The target was a cold-shock protein from Rhodobacterales: MANGTVKWFNPGKGFGFIQPENGRKDVFLHISALERAGLSQIDDGQKVTFEIETGRDGRESAKDLELA

The starting binder was an antibody Fv: VH: EVQLVESGGGLVQPGGSLRLSCAASGFTFSFYAMNWVRQAPGKGLEWVGEIENKLGGGTTHYAESVKGRFTISRDDSKNSLYLQMNSLKTEDTAVYYCARLNPFEITSSSDDYYGSPWGQGTTVTVSS VL: DIVMTQTPLSLSVTPGQPASISCKSSQSIVDKYGITLLNWVLQKPGQSPQRLIYEVSKRASGVPDRFSGSGSGTDFTLKISRVEAEDVGVYYCMQLLEPYTFGQGTKLEIK

Backbone model:
Amino acid sequence: MANGTVKWFNPGKGFGFIQPENGRKDVFLHISALERAGLSQIDDGQKVTFEIETGRDGRESAKDLELA
Amino acid sequence: EVQLVESGGGLVQPGGSLRLSCAASGFTFSFYAMNWVRQAPGKGLEWVGEIENKLGGGTTHYAESVKGRFTISRDDSKNSLYLQMNSLKTEDTAVYYCARLNPFEITSSSDDYYGSPWGQGTTVTVSS
Amino acid sequence: DIVMTQTPLSLSVTPGQPASISCKSSQSIVDKYGITLLNWVLQKPGQSPQRLIYEVSKRASGVPDRFSGSGSGTDFTLKISRVEAEDVGVYYCMQLLEPYTFGQGTKLEIK
């Protein structure tokens, strides 16, 4: 479980990024993670907890998202 | 599998109207902004416009060349994208593509953000 | 609007030889998080366009490693290390800061 802050989320494009608290590189946030969490929107600056999933191209994405 | 299938192209006279459809399948259509791109005979690709998903309020954006004449709409319950073309000009003659223009190729457990599909295109001919 | 300028507009290449295509944007296409939204798209004869490269240099799934992208700021390059017959078509750079714009296209032919 990781903690971070939403850098931005573009609802019209369906993606954004989270900055983890530990100084790691930004984590991709897809709209499907919001839908699975029962969220219809998320604001820039929102604190969140999440798990990190690594895709086949090595890009890290958030799953199991919760508002903190 | 992800598919985008355009339809509704045809021959129309200048000043006429035509409505294009795009049927989407194999992905959660309501999550994505959707785009129309056209290609005039022997020419390059030209972006026509975009409609954002419902979280973006369904906001539309248009190239200057079509603004005021073309209207993009969507029906998420039918997984369908539409292009209403009014006041058609001969320079609107083109193959019209429906496209999901993802800026990234990212896989996750949901796997919906994979790829950037284009349809086969539908031909619009504006001629006297 | 951001203008994307490709050079050359046409290439004729002997099989097995390298090819290089330049794309220049009229202004920065870097988003607020430092990601450069530059794709390369190939349209083979008689086919719909397909994405080759995203984020300047990342190959789309199934794209051979002889294709590579590079660049930063406003100057971008697509390279093919060894051109094959299947590589014929028109290559477009495309930027994804709205409104989206394409380069003019570069037609690649085998000589």

The target site centered on exposed strand residues Trp8, Phe15, Phe17, Phe28 and His30, bordered by a short helix and by basic residues including Lys7, Lys13 and Arg59. All structures and outcomes were computed, and none was tested experimentally.

Numbering is sequential along each chain. Binder residues are marked heavy-chain or light-chain, and unmarked residues are the target's. Each round modified the parent, the best design so far.

## Round 1

Heavy-chain phenylalanine 31 to lysine was paired with heavy-chain serine 108 to histidine. The phenylalanine had rested against the target helix at Ile31, Ser32 and Glu35, while the serine grazed Glu53.

Predicted affinity was lower, and both swaps were dropped. No reliable pose emerged to explain why.

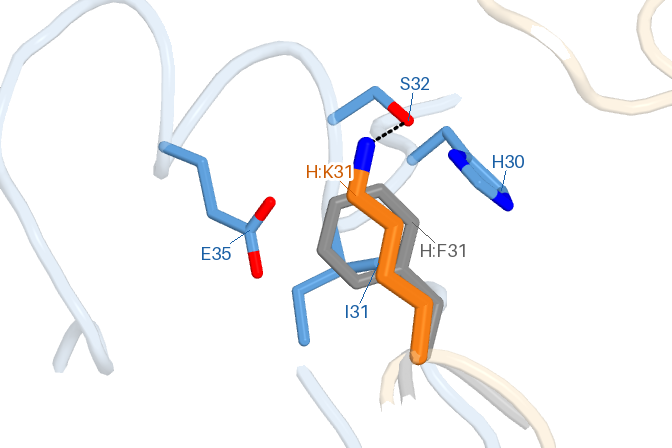
Heavy-chain phenylalanine 31 (gray) to lysine (orange), with target His30, Ile31, Ser32 and Glu35 (blue). The close-ups each come from a single predicted structure, whose polar contacts are dashed; the text goes by what most predictions agree on, which may be fewer bonds.

## Round 2

Light-chain tyrosine 33, which touched Trp8, went to tryptophan, and light-chain glutamate 55, salt-bridged to Arg59, went to tyrosine.

The pair was discarded with much lower predicted affinity. Losing the charge pair may have hurt, but the binder's placement was uncertain.

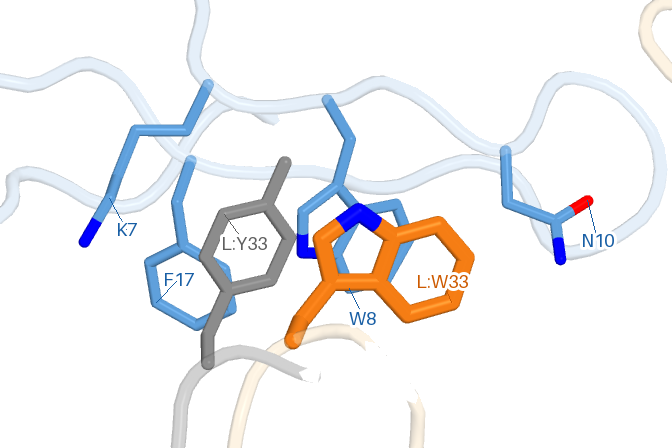
Light-chain tyrosine 33 to tryptophan, overlaid on the parent's pose, near target Trp8 and Phe17.

## Round 3

The swaps were heavy-chain phenylalanine 31 to aspartate, heavy-chain threonine 107 to alanine and light-chain glutamate 98 to methionine. The originals had respectively contacted the helix, hydrogen-bonded to Arg56's backbone and paired with Lys13.

Predicted affinity fell sharply, so the parent stayed. Without a dependable pose, the cause remained unclear.

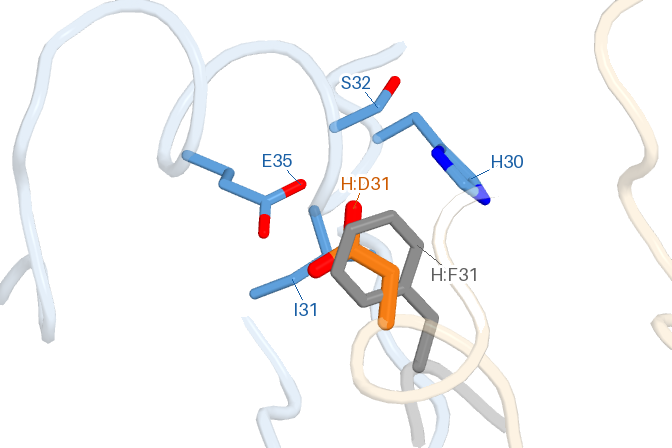
Heavy-chain phenylalanine 31 to aspartate, beside target Ile31, Ser32 and Glu35.

## Round 4

Heavy-chain tyrosine 114, lying against Arg56, became glycine. Light-chain lysine 32, without a steady partner, became arginine, and light-chain glutamate 98, bridging to Lys13, became aspartate.

Predicted affinity was essentially unchanged, and nothing was kept. None of the new residues held a contact, although heavy-chain Glu105 gained a possibly compensating salt bridge to Arg56.

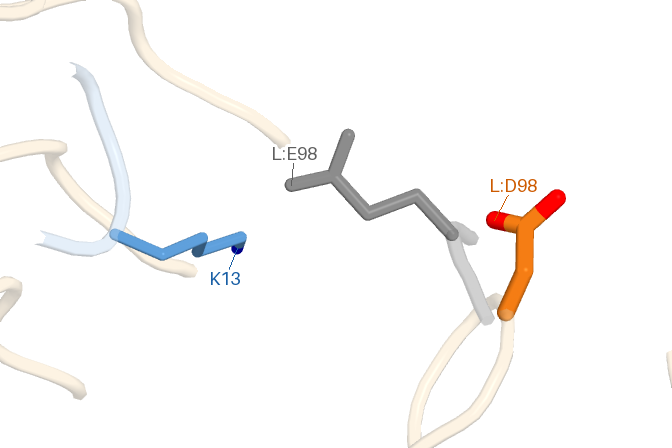
Light-chain glutamate 98 to aspartate, with target Lys13.

## Round 5

Heavy-chain asparagine 53 to leucine, in CDR-H2, accompanied heavy-chain asparagine 102 to tryptophan, in CDR-H3. The first asparagine had hydrogen-bonded to the backbones of Pro11 and Gly12; the second had no lasting contact.

Predicted affinity was higher, making this the parent. In a shifted pose, the leucine kept the backbone bond to Gly12 and nestled against Gly12, Lys13, Gly14 and Ile31, while the tryptophan met Lys13 and Phe15. Heavy-chain Glu52 also gained a salt bridge to Lys13. Burying more nonpolar surface probably helped, though neither swap was tested alone.

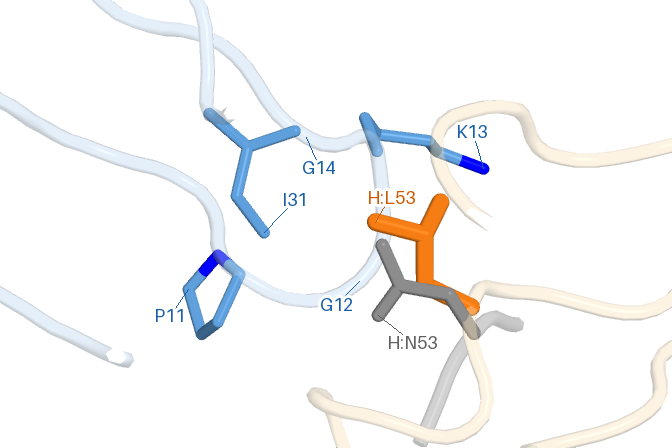
Heavy-chain asparagine 53 to leucine, with target Pro11 through Gly14 and Ile31.

## Round 6

Heavy-chain leucine 53 returned to asparagine, heavy-chain tryptophan 102 became leucine, and heavy-chain threonine 107 became valine. They had touched the Gly12 loop and Ile31, Lys13 and Phe15, and Phe28, respectively.

Much lower predicted affinity left the parent in place. The pose moved: the asparagine regained its Pro11 bond but packed only against Gly12, the new leucine found no partner, and the valine met Gly55. Undoing the previous round's packing was a plausible cause.

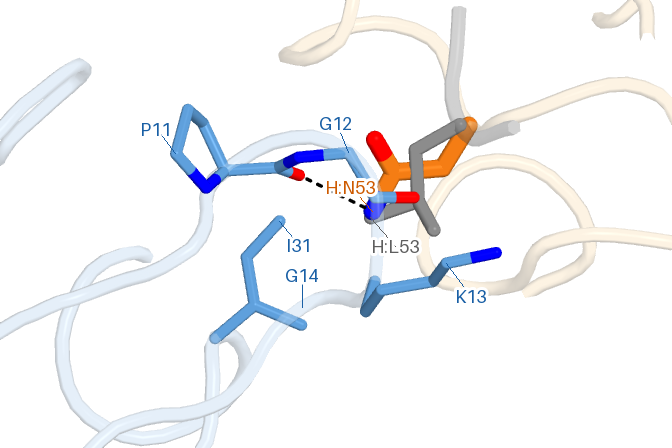
Heavy-chain leucine 53 to asparagine, with target Pro11 through Gly14 and Ile31.

## Round 7

The sole swap was heavy-chain serine 109 to tyrosine. In the parent, this CDR-H3 serine had no stable target contact.

Predicted affinity rose, and the tyrosine was kept. It lay against Arg36 and Lys63 and hydrogen-bonded to Asp64's backbone, while its own backbone bonded to Ser32. The pose shifted, bringing heavy-chain Trp102 onto Phe28 and His30. The ring likely offered the long basic side chains a surface that serine could not.

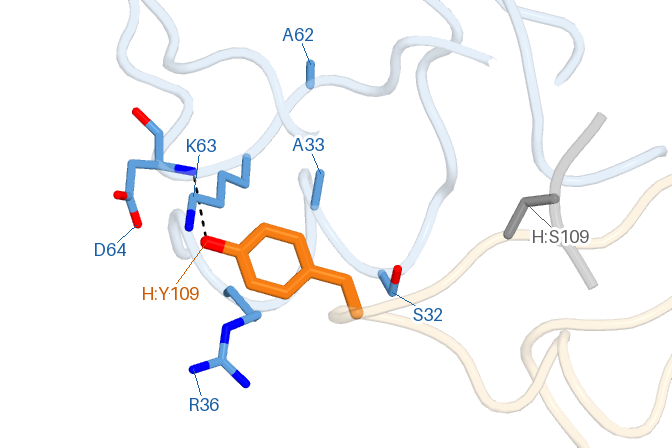
Heavy-chain serine 109 to tyrosine, with the earlier binder overlaid on the new pose, near target Ser32, Arg36, Lys63 and Asp64.

## Round 8

Light-chain tyrosine 33, against Trp8 and Phe17, went to arginine. Light-chain lysine 58, paired with Asp57 but near positive Arg59, went to aspartate.

The variant had lower predicted affinity and was set aside. The aspartate bridged to Arg59, but the arginine retained only Trp8, and heavy-chain Trp102 left Phe28 and His30. Lost aromatic packing may have outweighed the relief of charge repulsion.

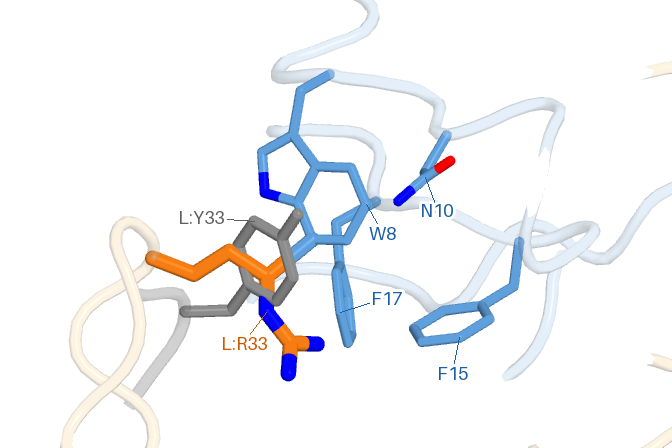
Light-chain tyrosine 33 to arginine, near target Trp8, Phe15 and Phe17.

## Round 9

Three residues without steady contacts changed: heavy-chain leucine 101 to phenylalanine, light-chain aspartate 31 to proline and light-chain glycine 34 to glutamate.

With predicted affinity higher, all three entered the parent. Only the glutamate engaged the target, forming a salt bridge with Lys7, hydrogen-bonding to Trp8 and leaning on Phe17, despite nearby Asp26. It may have supplied the gain, but the other swaps could have shaped their loops.

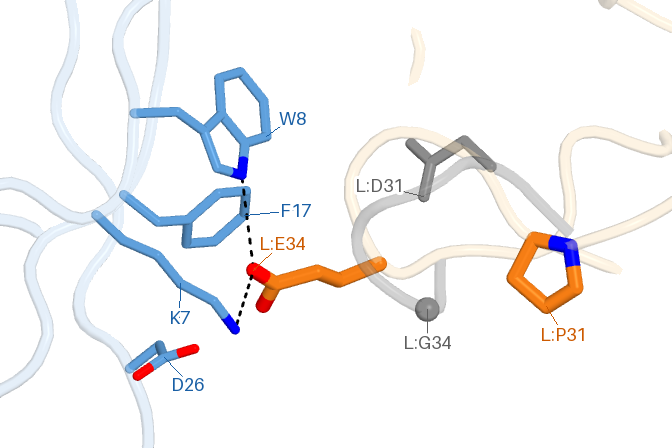
Light-chain glycine 34 to glutamate and aspartate 31 to proline, with target Lys7, Trp8, Phe17 and Asp26.

## Round 10

Heavy-chain phenylalanine 31, now spanning His30, Ile31, Ser32 and Glu35, was changed to isoleucine.

Predicted affinity dropped, so phenylalanine remained. Isoleucine reached only His30 and Ile31, suggesting that hydrophobicity could not replace contact farther along the helix.

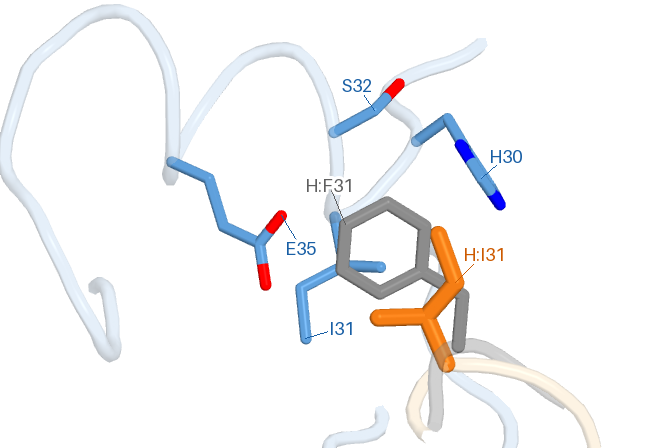
Heavy-chain phenylalanine 31 to isoleucine, with target His30, Ile31, Ser32 and Glu35.

## Round 11

Heavy-chain serine 116, which made no persistent contact, became asparagine.

Predicted affinity held about level, and the parent stood. The asparagine likewise failed to engage the target, which probably explained the indifference.

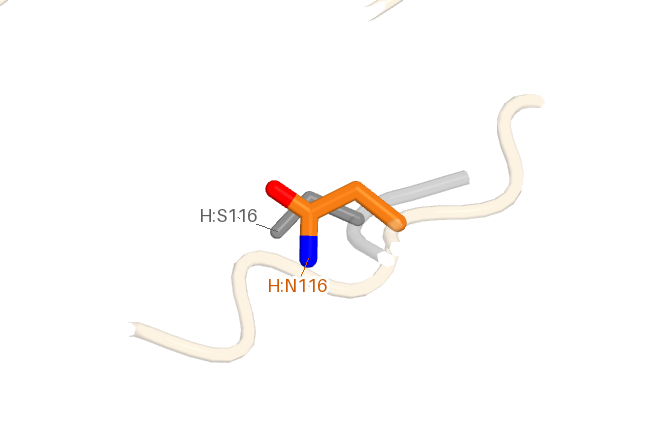
Heavy-chain serine 116 to asparagine, with no target residue close enough to draw.

## Round 12

Heavy-chain leucine 53 to phenylalanine joined heavy-chain tyrosine 109 to threonine and light-chain glutamate 34 to lysine. The leucine had touched Gly12 and Lys13, the tyrosine Arg36 and Lys63, and the glutamate Lys7, Trp8 and Phe17.

Predicted affinity was far lower, and the set was rejected. No trustworthy pose resulted, so repulsion between the new lysine and Lys7 was only one possibility.

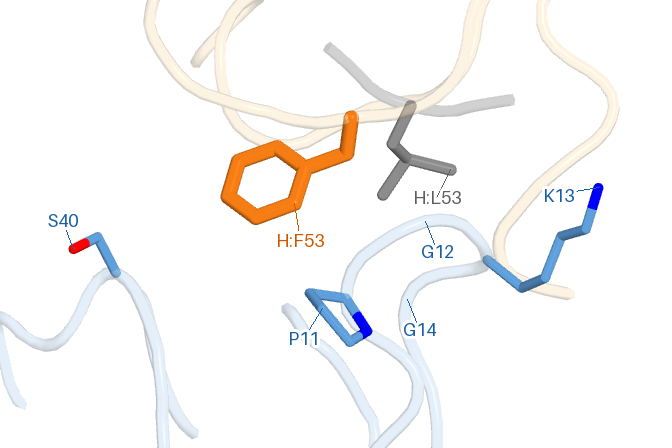
Heavy-chain leucine 53 to phenylalanine, near target Pro11 through Gly14 and Ser40.

## Round 13

Heavy-chain glutamate 52, bridged to Lys13, became tyrosine. Heavy-chain leucine 53, against Gly12 and Lys13, became asparagine, and heavy-chain leucine 55, against Pro11, Ile31 and Ser40, became lysine.

The parent was retained because predicted affinity fell steeply. The asparagine and lysine added hydrogen bonds to the target backbone, while the tyrosine touched Lys13 without pairing charges. Those bonds apparently could not repay the lost salt bridge and leucine packing.

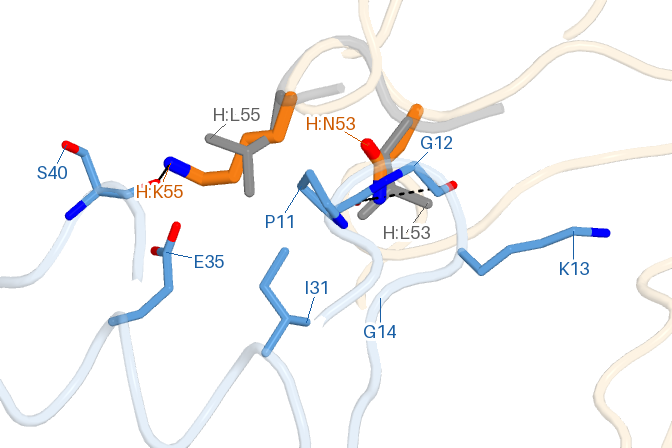
Heavy-chain leucine 53 to asparagine and leucine 55 to lysine, near target Pro11, Gly12, Ile31 and Ser40.

## Round 14

Heavy-chain phenylalanine 31, on the helix, and heavy-chain tryptophan 102, on Phe15, Phe28 and His30, both went to asparagine.

Predicted affinity scarcely moved, and neither swap was adopted. Heavy-chain Asn31 touched Ile31 and hydrogen-bonded to Glu35, while heavy-chain Asn102 disengaged. Elsewhere, heavy-chain Ile106 reached His30 and light-chain Lys58 bridged to Asp57. These contacts may have offset the missing rings.

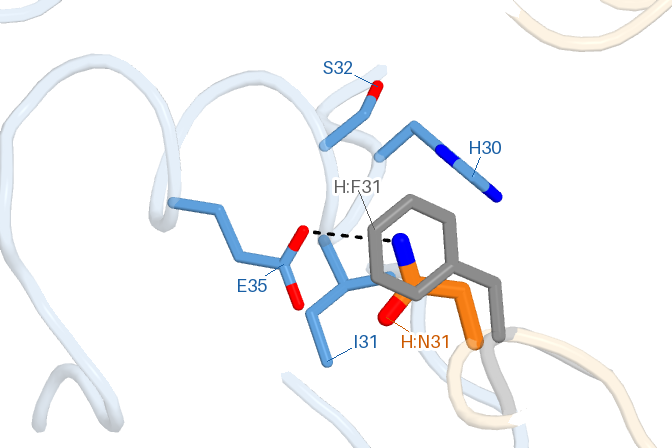
Heavy-chain phenylalanine 31 to asparagine, beside target Ile31 and Glu35.

## Round 15

Heavy-chain isoleucine 106, against Gly55 and Arg56, became valine, and heavy-chain serine 110, lacking a regular partner, became aspartate.

Similar predicted affinity left the parent unchanged. The valine only brushed Asp57, while the aspartate formed a salt bridge with Arg36, so loss and gain perhaps cancelled.

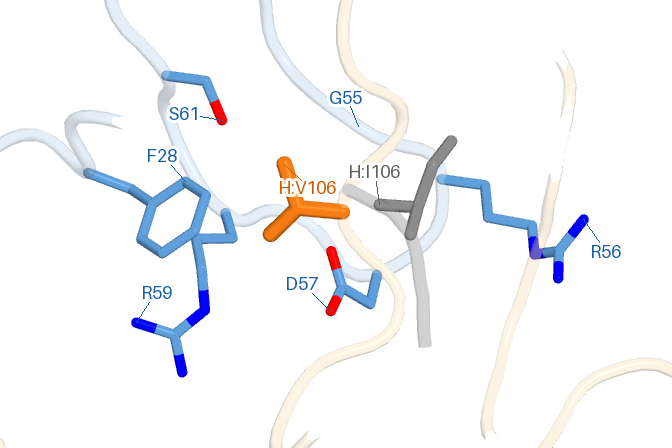
Heavy-chain isoleucine 106 to valine, near target Gly55, Arg56 and Asp57.

## Round 16

The heavy-chain swaps were leucine 53 to tryptophan, glycine 56 to methionine and threonine 107 to valine. The leucine had lain against Gly12 and Lys13; the glycine had skimmed Pro11 and Gly12, and the threonine Phe28, His30 and Ser61.

Predicted affinity came out much lower, and none was kept. The tryptophan sat on Pro11 and Ile31 without the Gly12 backbone bond, the methionine met Pro11, and the valine met Gly55 and Arg59. Heavy-chain Trp102 lost Phe28 and His30. Extra bulk may have disturbed the fit.

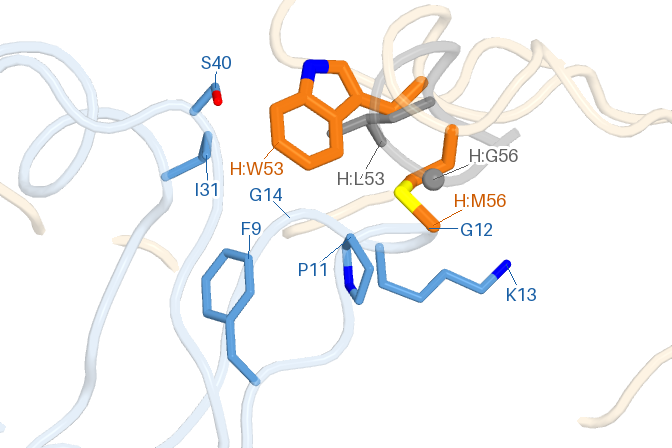
Heavy-chain leucine 53 to tryptophan and glycine 56 to methionine, near target Pro11, Gly12 and Ile31.

## What the target wanted

The best design came from round 9, with a confidently modelled interface and far higher predicted affinity than the start: VH: EVQLVESGGGLVQPGGSLRLSCAASGFTFSFYAMNWVRQAPGKGLEWVGEIELKLGGGTTHYAESVKGRFTISRDDSKNSLYLQMNSLKTEDTAVYYCARFWPFEITSYSDDYYGSPWGQGTTVTVSS VL: DIVMTQTPLSLSVTPGQPASISCKSSQSIVPKYEITLLNWVLQKPGQSPQRLIYEVSKRASGVPDRFSGSGSGTDFTLKISRVEAEDVGVYYCMQLLEPYTFGQGTKLEIK

It carried heavy-chain Leu53, Phe101, Trp102 and Tyr109, and light-chain Pro31 and Glu34.

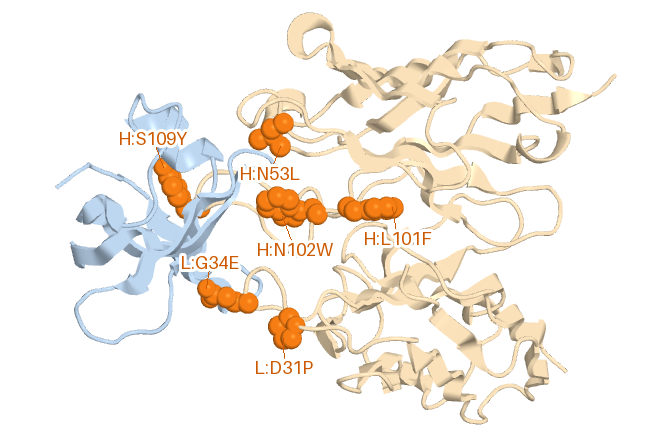
The final complex, with the target pale blue, the binder pale orange and changed side chains as orange spheres.

The predictions favored nonpolar cover for the target's aromatic face, supplied by heavy-chain Trp102, Pro103 and Phe104 and light-chain Tyr33, although the tryptophan was dispensable in one combination. Acidic side chains met the basic rim: heavy-chain Glu50 and Glu52 and light-chain Glu98 at Lys13, light-chain Glu34 at Lys7, and light-chain Glu55 at Arg59.

They also favored tyrosine at heavy-chain 109, the only gain isolated to one swap, and leucine at heavy-chain 53 against the Gly12 loop. Heavy-chain 31 seemed to need a side chain that engaged Glu35, through packing or a hydrogen bond.

Isoleucine at heavy-chain 31 was disfavored on its own. On the weaker evidence of combined swaps, the predictions also argued against charge there, asparagine or large rings at heavy-chain 53, replacing light-chain Tyr33, and removing the rim-facing negative charges.